The target is a nuclear transport factor 2 family protein from an unclassified Arenibacter.

Target sequence: MKSRVDAFHMADTTLNSDGVVDLLWPEFIMLADGNYIAYDNVREGTKAFMASLESFDSEWKNVRIIPIGNNHAISSFIFTDSLVAKDGTISQSQGPNTFVWEKRDGIWKVIYGDVDHYPME

Starting nanobody, numbered sequentially along the chain: QVQLVESGGGSVQAGGSLRLSCAASGSISSFKVKAWFRQAPGKGREGVAVIGSEPYEADAVKGRFTISQDNAKNTLYLQMNSLKPEDTAMYYCAARKEWRWNNFFLVDGAYDYWGQGTQVTVSS

Backbone model:
């Protein structure tokens, strides 16, 4: 399970939108900054966002993985993101992230996410 | 303080073209993310195209619609070609001041500024 969390981090920081989407079950829903975002919107939104970026640096602190039976787990962490757009704009944020993971046929993917973005200052 | 006003909607036969415009009362370039949304009767509002530093058109319209902006004219555009009856909807211009996490680009709740919409009707 930790390797799947690390794979998500790698997909983000290498701007691998297909890699991010491959870590999600089709029922995935994210609550992000007060908005529910369904799987298809996450898929297309990730592609659109990463197409705009030159780089995506992210640090994850206090990573916790809590098993819930054999087929579910919760991961949580505090992120610090630094984004550089292709036009040179720099945007930074920090906040909590929680994922709910489900194992199906030996494969772990995310079914639910919760994230909030706050300013660095 | 910034107002967004759409124009260019209308009725057209299938296969036709329209260009939508979104005029901003302030500087359109001051927004980091701009988008077009549409809403058909009885359906939710869906993202159609977005421009951050690069344009992106949703899969449903890719190859037919093109988002662009003209900073000198302070205007966001949506060029719509090869229109189909299923493109019939109210079209909205939306904008956001700052970058945030990427899942927001095609989600209407992620935008702070909205126009009142322009109707596009495509007859078969």
């Amino acid at each position: 399970m930790k390797s799947r969390v690390d794979a998500f981090h790698m997909a983000d920081t290498t701007l691998n939108s297909d890699g991010v989407v491959d870590l999600l079950w089709p029922e995935f829903i994210m609550l992000a900054d007060g908005n529910y975002i369904a799987y298809d919107n996450v898929r297309e939104g990730t592609k659109a966002f990463m197409a705009s970026l030159e780089s995506f640096d992210s640090e994850w602190k206090n990573v916790r993985i809590i098993p819930i039976g054999n087929n579910h787990a919760i991961s949580s962490f505090i992120f610090t993101d630094s984004l550089v757009a292709k036009d040179g704009t720099i945007s930074q944020s920090q906040g909590p992230n929680t994922f709910v993971w489900e194992k199906r046929d030996g494969i772990w993917k995310v079914i639910y996410g919760d994230v909030d973005h706050y300013p660095m200052e | 303080q910034v107002q967004l006003v759409e124009s260019g909607g209308g009725s057209v036969q299938a296969g036709g073209s329209l260009r939508l415009s979104c005029a901003a009362s302030g500087s359109i370039s001051s927004f980091k993310v701009k988008a077009w949304f549409r809403q058909a009767p009885g359906k939710g509002r869906e993202g159609v195209a977005v421009i951050g530093s690069e344009p992106y058109e949703a899969d449903a319209v890719k190859g037919r619609f093109t988002i662009s902006q003209d900073n000198a004219k302070n205007t966001l555009y949506l060029q719509m070609n090869s229109l189909k009856p299923e493109d019939t909807a109210m079209y909205y211009c939306a904008a956001r001041k700052e970058w945030r996490w990427n899942n927001f680009f095609l989600v209407d709740g992620a935008y702070d500024y909205w126009g009142q919409g322009t109707q596009v009707t495509v007859s078969s």

All structures here are predicted, and every verdict on binding comes from scoring those models, not from measurement.

The first variant makes two changes in the nanobody's CDR3, N103R and F105K. Asn103 rests against the target's Val42, and Phe105 against Ala48 and Phe49 of the same helix. The variant is predicted to bind far worse than the start, and no reliable complex emerges. Two long, positive side chains probably suit this nonpolar surface poorly.

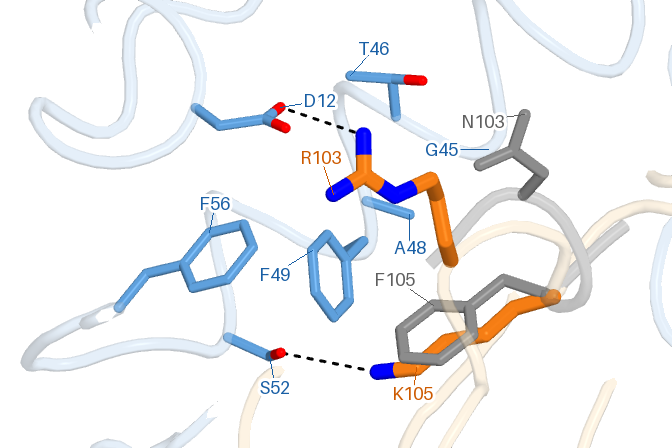
N103R and F105K near the target's Thr46, Ala48 and Phe49, with old side chains gray, new ones orange and target residues blue. In every panel, a dashed line is a polar contact in that particular model; some don't hold up in repeat predictions, and the text doesn't count them.

Y56H and E57N alter CDR2. Tyr56 hydrogen-bonds to the target's Glu44 and lies against Lys47 and Ala48, while Glu57 only grazes Glu44. The score is essentially unchanged, so the starting design stays. His56 keeps only the Ala48 contact, Asn57 remains peripheral, and the nanobody shifts position. New contacts from binder Trp101 and Phe104 to the target helix may offset the losses.

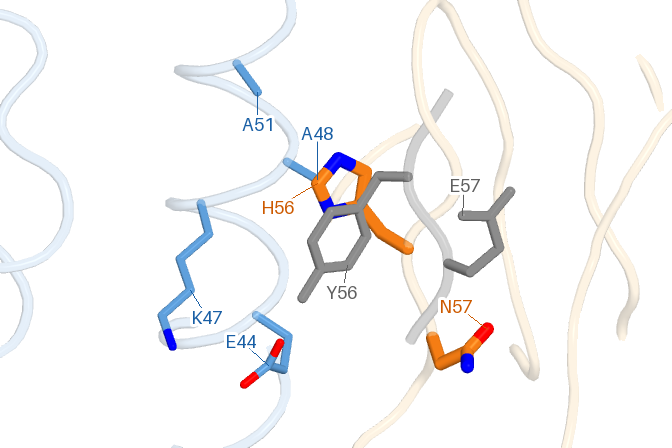
Y56H and E57N with the target's Glu44, Lys47, Ala48 and Ala51.

S53D in CDR2 is paired with N102P in CDR3. Ser53 hydrogen-bonds with the target's Ser52 and sits against Asp87, and Asn102 touches target Phe49. By the score this variant is far inferior, and its placement is uncertain. Aspartate could be repelled by Asp87, and proline could distort CDR3.

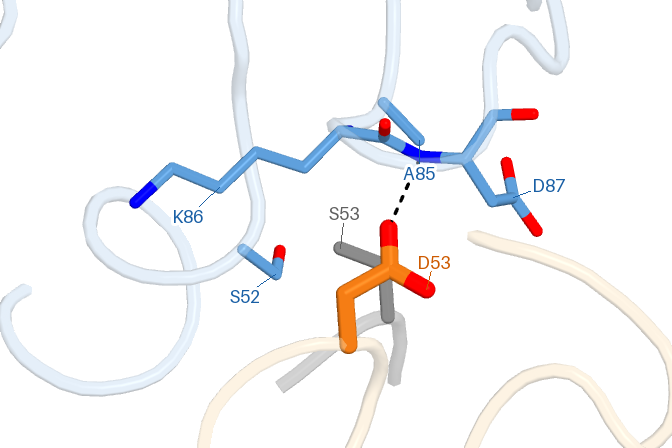
S53D with the target's Ser52, Ala85, Lys86 and Asp87.

W99L and N102D both lie in CDR3. Trp99 spans the target's Phe49, Ser52, Ala85, Thr89 and Ser91, and Asn102 shares Phe49 with it. Predicted binding stays about level, and neither change is kept. Leu99 meets target Leu83, Ala85 and Thr89 and hydrogen-bonds through its backbone to Ser91, while Asp102 makes little contact. Binder Trp101 now reaches the target's Phe49 and Phe56, perhaps compensating for the lost ring.

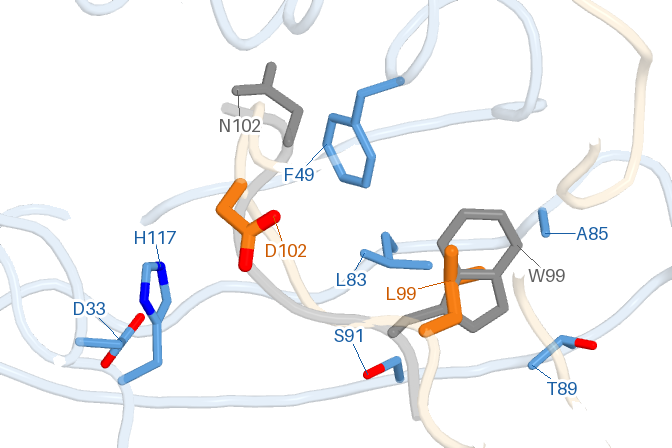
W99L and N102D with the target's Phe49, Leu83, Ala85, Thr89, Ser91 and His117.

Another variant combines Y56G, R100Y and F104M. Tyr56 lies along the target's Glu44, Lys47 and Ala48, Arg100 brushes Phe49 and Leu83, and Phe104 covers Ala32, Asp33 and Ile37. The result is predicted to bind much worse, with no dependable binding position. Removing rings from two separate patches is a plausible cause, though the three changes cannot be separated.

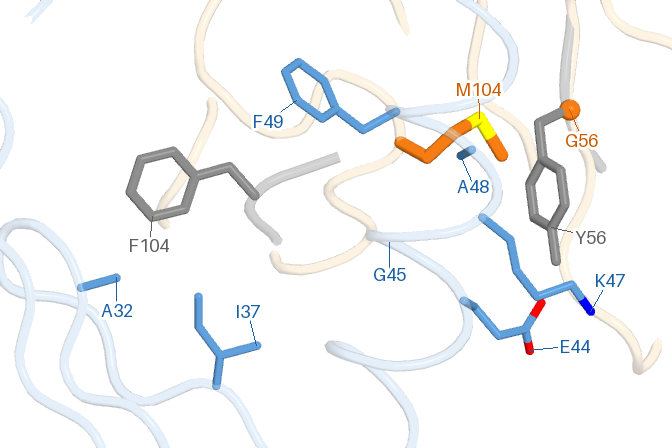
F104M and Y56G, laid onto the earlier design's pose, with the target's Ala32, Ile37, Glu44, Lys47 and Ala48.

F105Y and G109P change the later part of CDR3. Phe105 sits on the target's Ala48 and Phe49, and Gly109 hardly reaches Asn35. This variant is superior by the score and becomes the best design so far. Tyr105 keeps a ring against Phe49, Pro109 rests on Asn35, and binder Trp99 gains a hydrogen bond to target Ser52. Proline may help by adding contact and stiffening the loop, though tyrosine could also contribute.

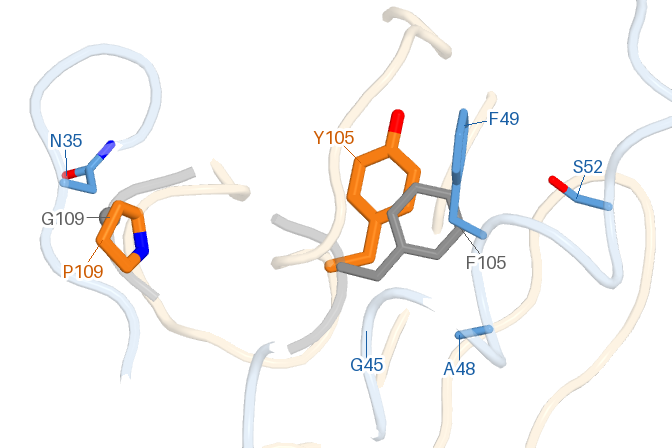
F105Y and G109P with the target's Asn35, Ala48 and Phe49.

A58L and R100T replace two residues with little contact: Ala58 in CDR2 skims the target's Glu44, and Arg100 skims Phe49, Leu83 and Ser91. The pair is predicted to bind better, and both changes carry forward. Leu58 lies against Glu44, Thr100 remains marginal, and the backbones of binder Ser53 and Glu54 gain hydrogen bonds to target Ser52. A closer fit of CDR2 may outweigh the loss of a salt bridge between binder Asp59 and target Lys47.

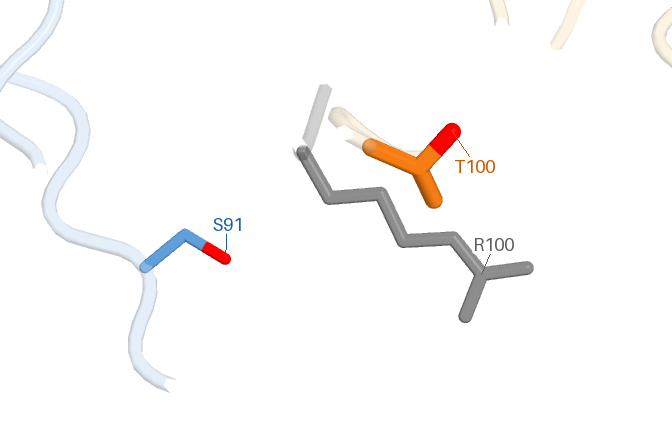
R100T beside the target's Ser91.

W99Y, W101H and L106I rework CDR3. Trp99 now touches the target's Phe49, Ser52, Leu83, Ala85 and Thr89. Trp101 touches Phe49, Ser93 and His117, and Leu106 only grazes Asn41. The score ranks this variant superior, making it the best design so far.

Tyr99 lies against target Ala85, Asp87 and Thr89 and hydrogen-bonds to Asp87. His101 settles among the strand residues Asp81, Leu83, Ser91, Gln92, Ser93 and His117, hydrogen-bonding to both serines and, through its backbone, to His117. Ile106 fits against Asn41, Glu44 and Gly45 on the helix. Smaller rings with polar groups probably match the partly polar strands and loop better than tryptophan does, but the gain belongs to the three changes together.

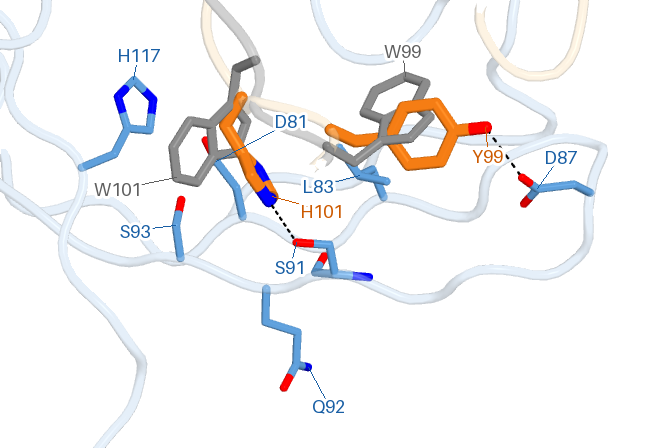
W101H and W99Y with the target's Asp81, Asp87, Ser91, Ser93 and His117.

D59E, Y99T and T100I come next. Asp59 in CDR2 hydrogen-bonds through its backbone to the target's Glu44, despite their like charges. Tyr99 bonds to Asp87, and Thr100 is barely in contact. Predicted binding is far worse. Glu59 forms salt bridges with target Arg43 and Lys47, but Thr99 only skims Leu83 and Thr89, and Ile100 adds little. Losing the tyrosine's contacts, along with CDR2 backbone bonds to target Ser52, probably costs more than the salt bridges return.

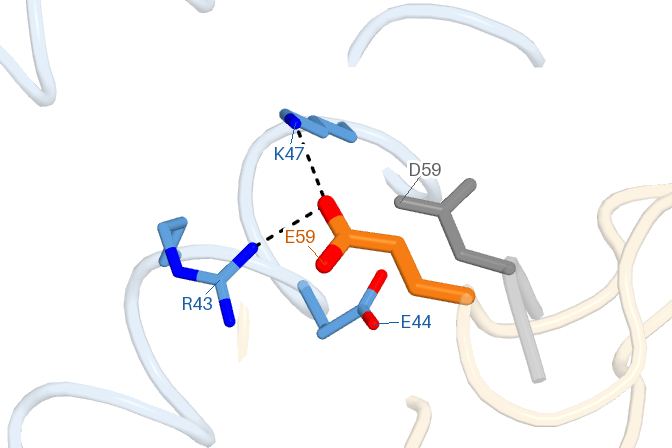
D59E with the target's Arg43, Glu44 and Lys47.

In a variant with L58Y, H101L and F104L, the old residues touch three areas of the target: Leu58 meets Glu44, His101 bonds to Ser91, Ser93 and His117, and Phe104 rests on Ile37. It is far inferior by the score. Tyr58 still meets Glu44, and Leu104 moves to Ala48 and Phe49. Leu101 touches target Phe56 and Leu83 but makes none of the histidine's hydrogen bonds, which is the likeliest cost.

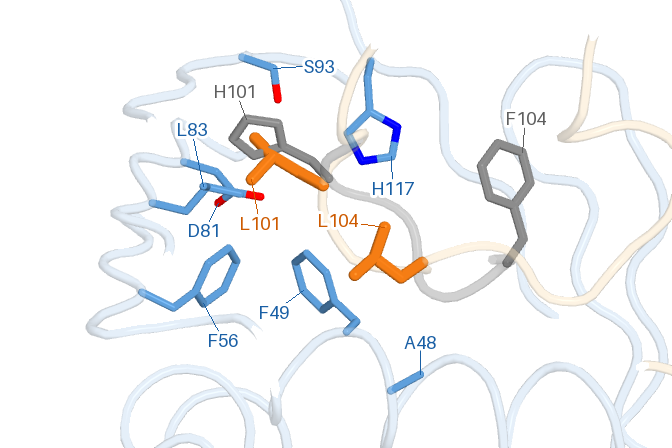
H101L and F104L with the target's Ala48, Phe49, Phe56, Leu83 and Ser93.

S53W and L58H both fall in CDR2. Ser53 hydrogen-bonds with the target's Ser52 and sits against Lys86 and Asp87, while Leu58 lies on Glu44. This variant is predicted to bind much worse and cannot be placed with confidence. Tryptophan may be too large where two target loops meet. Given the earlier result with aspartate, the site seems to prefer something small and neutral.

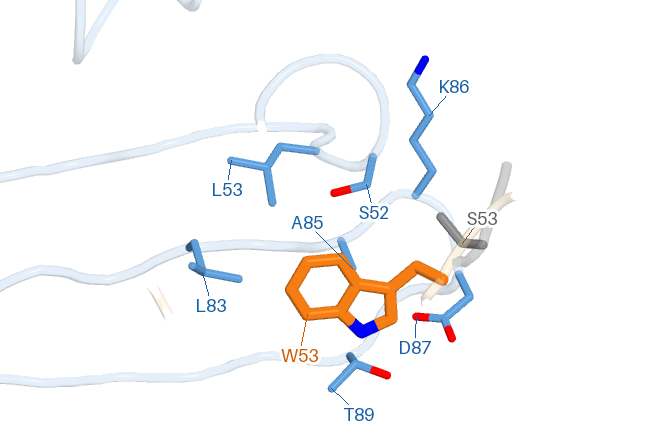
S53W with the target's Ser52, Lys86 and Asp87.

L58A restores the original alanine in place of the leucine on the target's Glu44, and H101Y replaces the histidine bonded to the target's strands. The score marks this variant as far inferior. Ala58 scarcely reaches Glu44. Tyr101 occupies a different spot, against target Asp12, Thr46, Phe49 and Phe56, with a hydrogen bond to Asp12. A polar ring alone seems insufficient, perhaps because tyrosine is too long for the histidine's site.

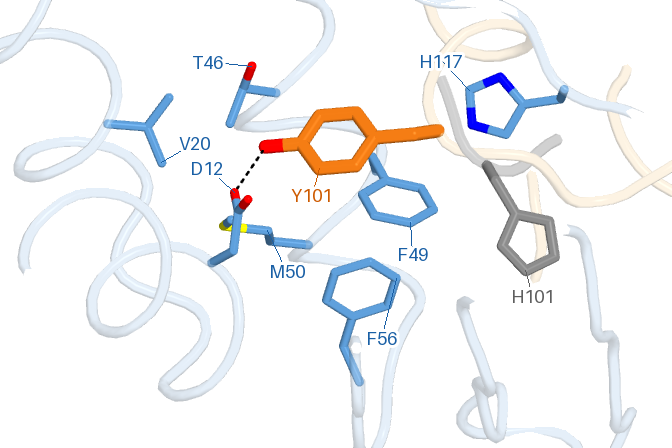
H101Y with the target's Asp12, Thr46, Phe49 and Phe56.

Y56R and I106V both face the target helix, where Tyr56 bonds to Glu44 and touches Lys47 and Ala48, and Ile106 touches Asn41, Glu44 and Gly45. The pair is predicted to bind worse. Val106 keeps the same partners, whereas Arg56 loses the hydrogen bond and brings positive charge close to Lys47. That repulsion may contribute, as may the loss of CDR2 backbone bonds to target Ser52.

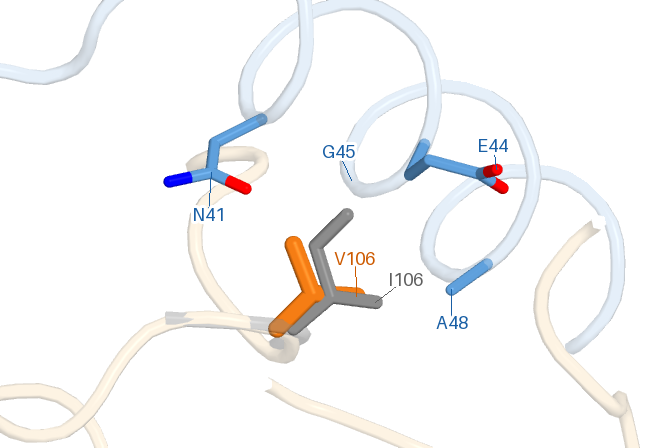
I106V with the target's Asn41, Glu44 and Gly45.

L58E and Y99L replace the leucine on the target's Glu44 and the tyrosine on Ala85, Asp87 and Thr89. By the score, the variant is far inferior. Glu58 puts negative charge beside Glu44, Leu99 touches only Leu83, and CDR2 loses backbone bonds to Ser52 and Glu44. Leu99 was tolerated earlier, when the binder still had Trp101, so charge repulsion or the altered CDR3 setting may explain the difference.

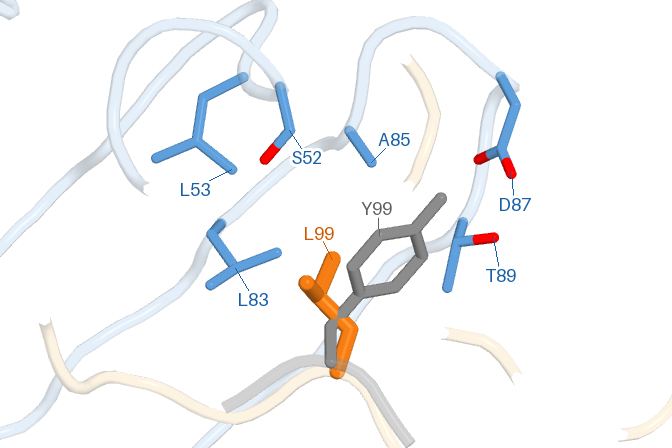
Y99L with the target's Leu83, Ala85, Asp87 and Thr89.

Y56S and H101M remove the ring lying on the target's Glu44, Lys47 and Ala48 and the ring bonded to Ser91 and Ser93. Predicted binding is again far worse. Ser56 retains only Ala48, Met101 touches only Phe49, and binder Tyr99 loses its bond to target Asp87. Like leucine and tyrosine, methionine fails to reproduce the histidine's network, which probably accounts for part of the drop.

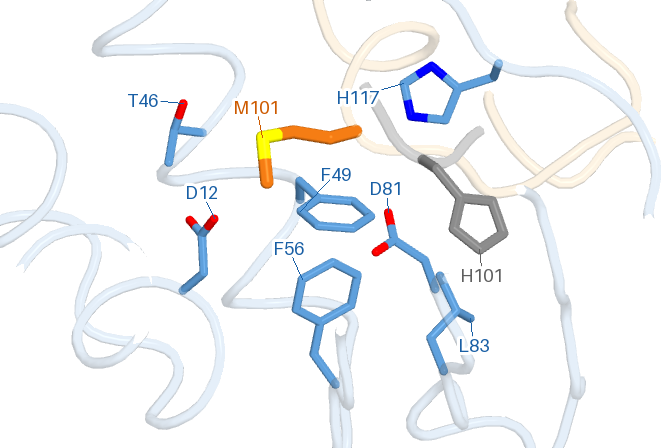
H101M with the target's Phe49, Asp81, Leu83 and His117.

The best design overall carries A58L, W99Y, R100T, W101H, F105Y, L106I and G109P. It is predicted to bind far better than the start, with a confidently modelled interface.

Final sequence: QVQLVESGGGSVQAGGSLRLSCAASGSISSFKVKAWFRQAPGKGREGVAVIGSEPYELDAVKGRFTISQDNAKNTLYLQMNSLKPEDTAMYYCAARKEYTHNNFYIVDPAYDYWGQGTQVTVSS

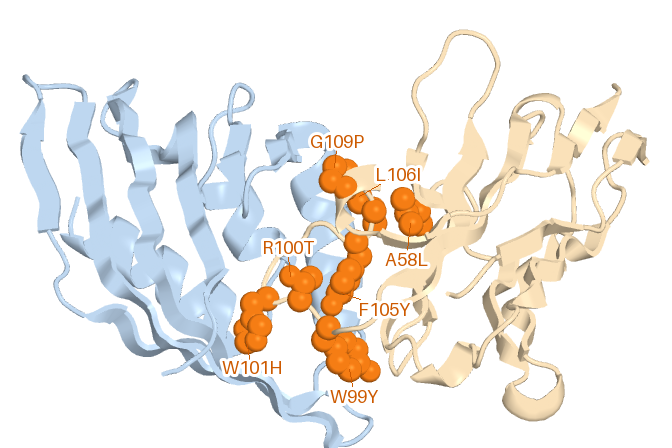
The final complex, with the target pale blue, the binder pale orange and side chains that differ from the start as orange spheres.

The predictions favor a binder that pairs hydrogen bonds to the target's strands and loops with close packing along its helix, though no change was tested alone. In CDR3, they favor histidine at 101, bonded to target Ser91, Ser93 and His117, and tyrosine at 99, reaching Asp87. Binder Asn102 adds bonds to target Asp33 and His117, and Asn103 to Thr46. The favored packing residues are an aromatic at 105 on target Ala48 and Phe49, isoleucine at 106 along the helix, phenylalanine at 104 on Ile37 and proline at 109 on Asn35.

In CDR2, the predictions favor a small, neutral residue at 53 beside target Ser52, a ring at 56 over Ala48 and leucine at 58 against Glu44. They disfavor variants that replace His101 in this setting, shrink position 99 to threonine, crowd position 53, or put positive charges at 103 and 105. Added like charges near the target's Glu44, Lys47 or Asp87 also accompany worse predicted binding, and new salt bridges from position 59 do not rescue a variant that gives up Tyr99.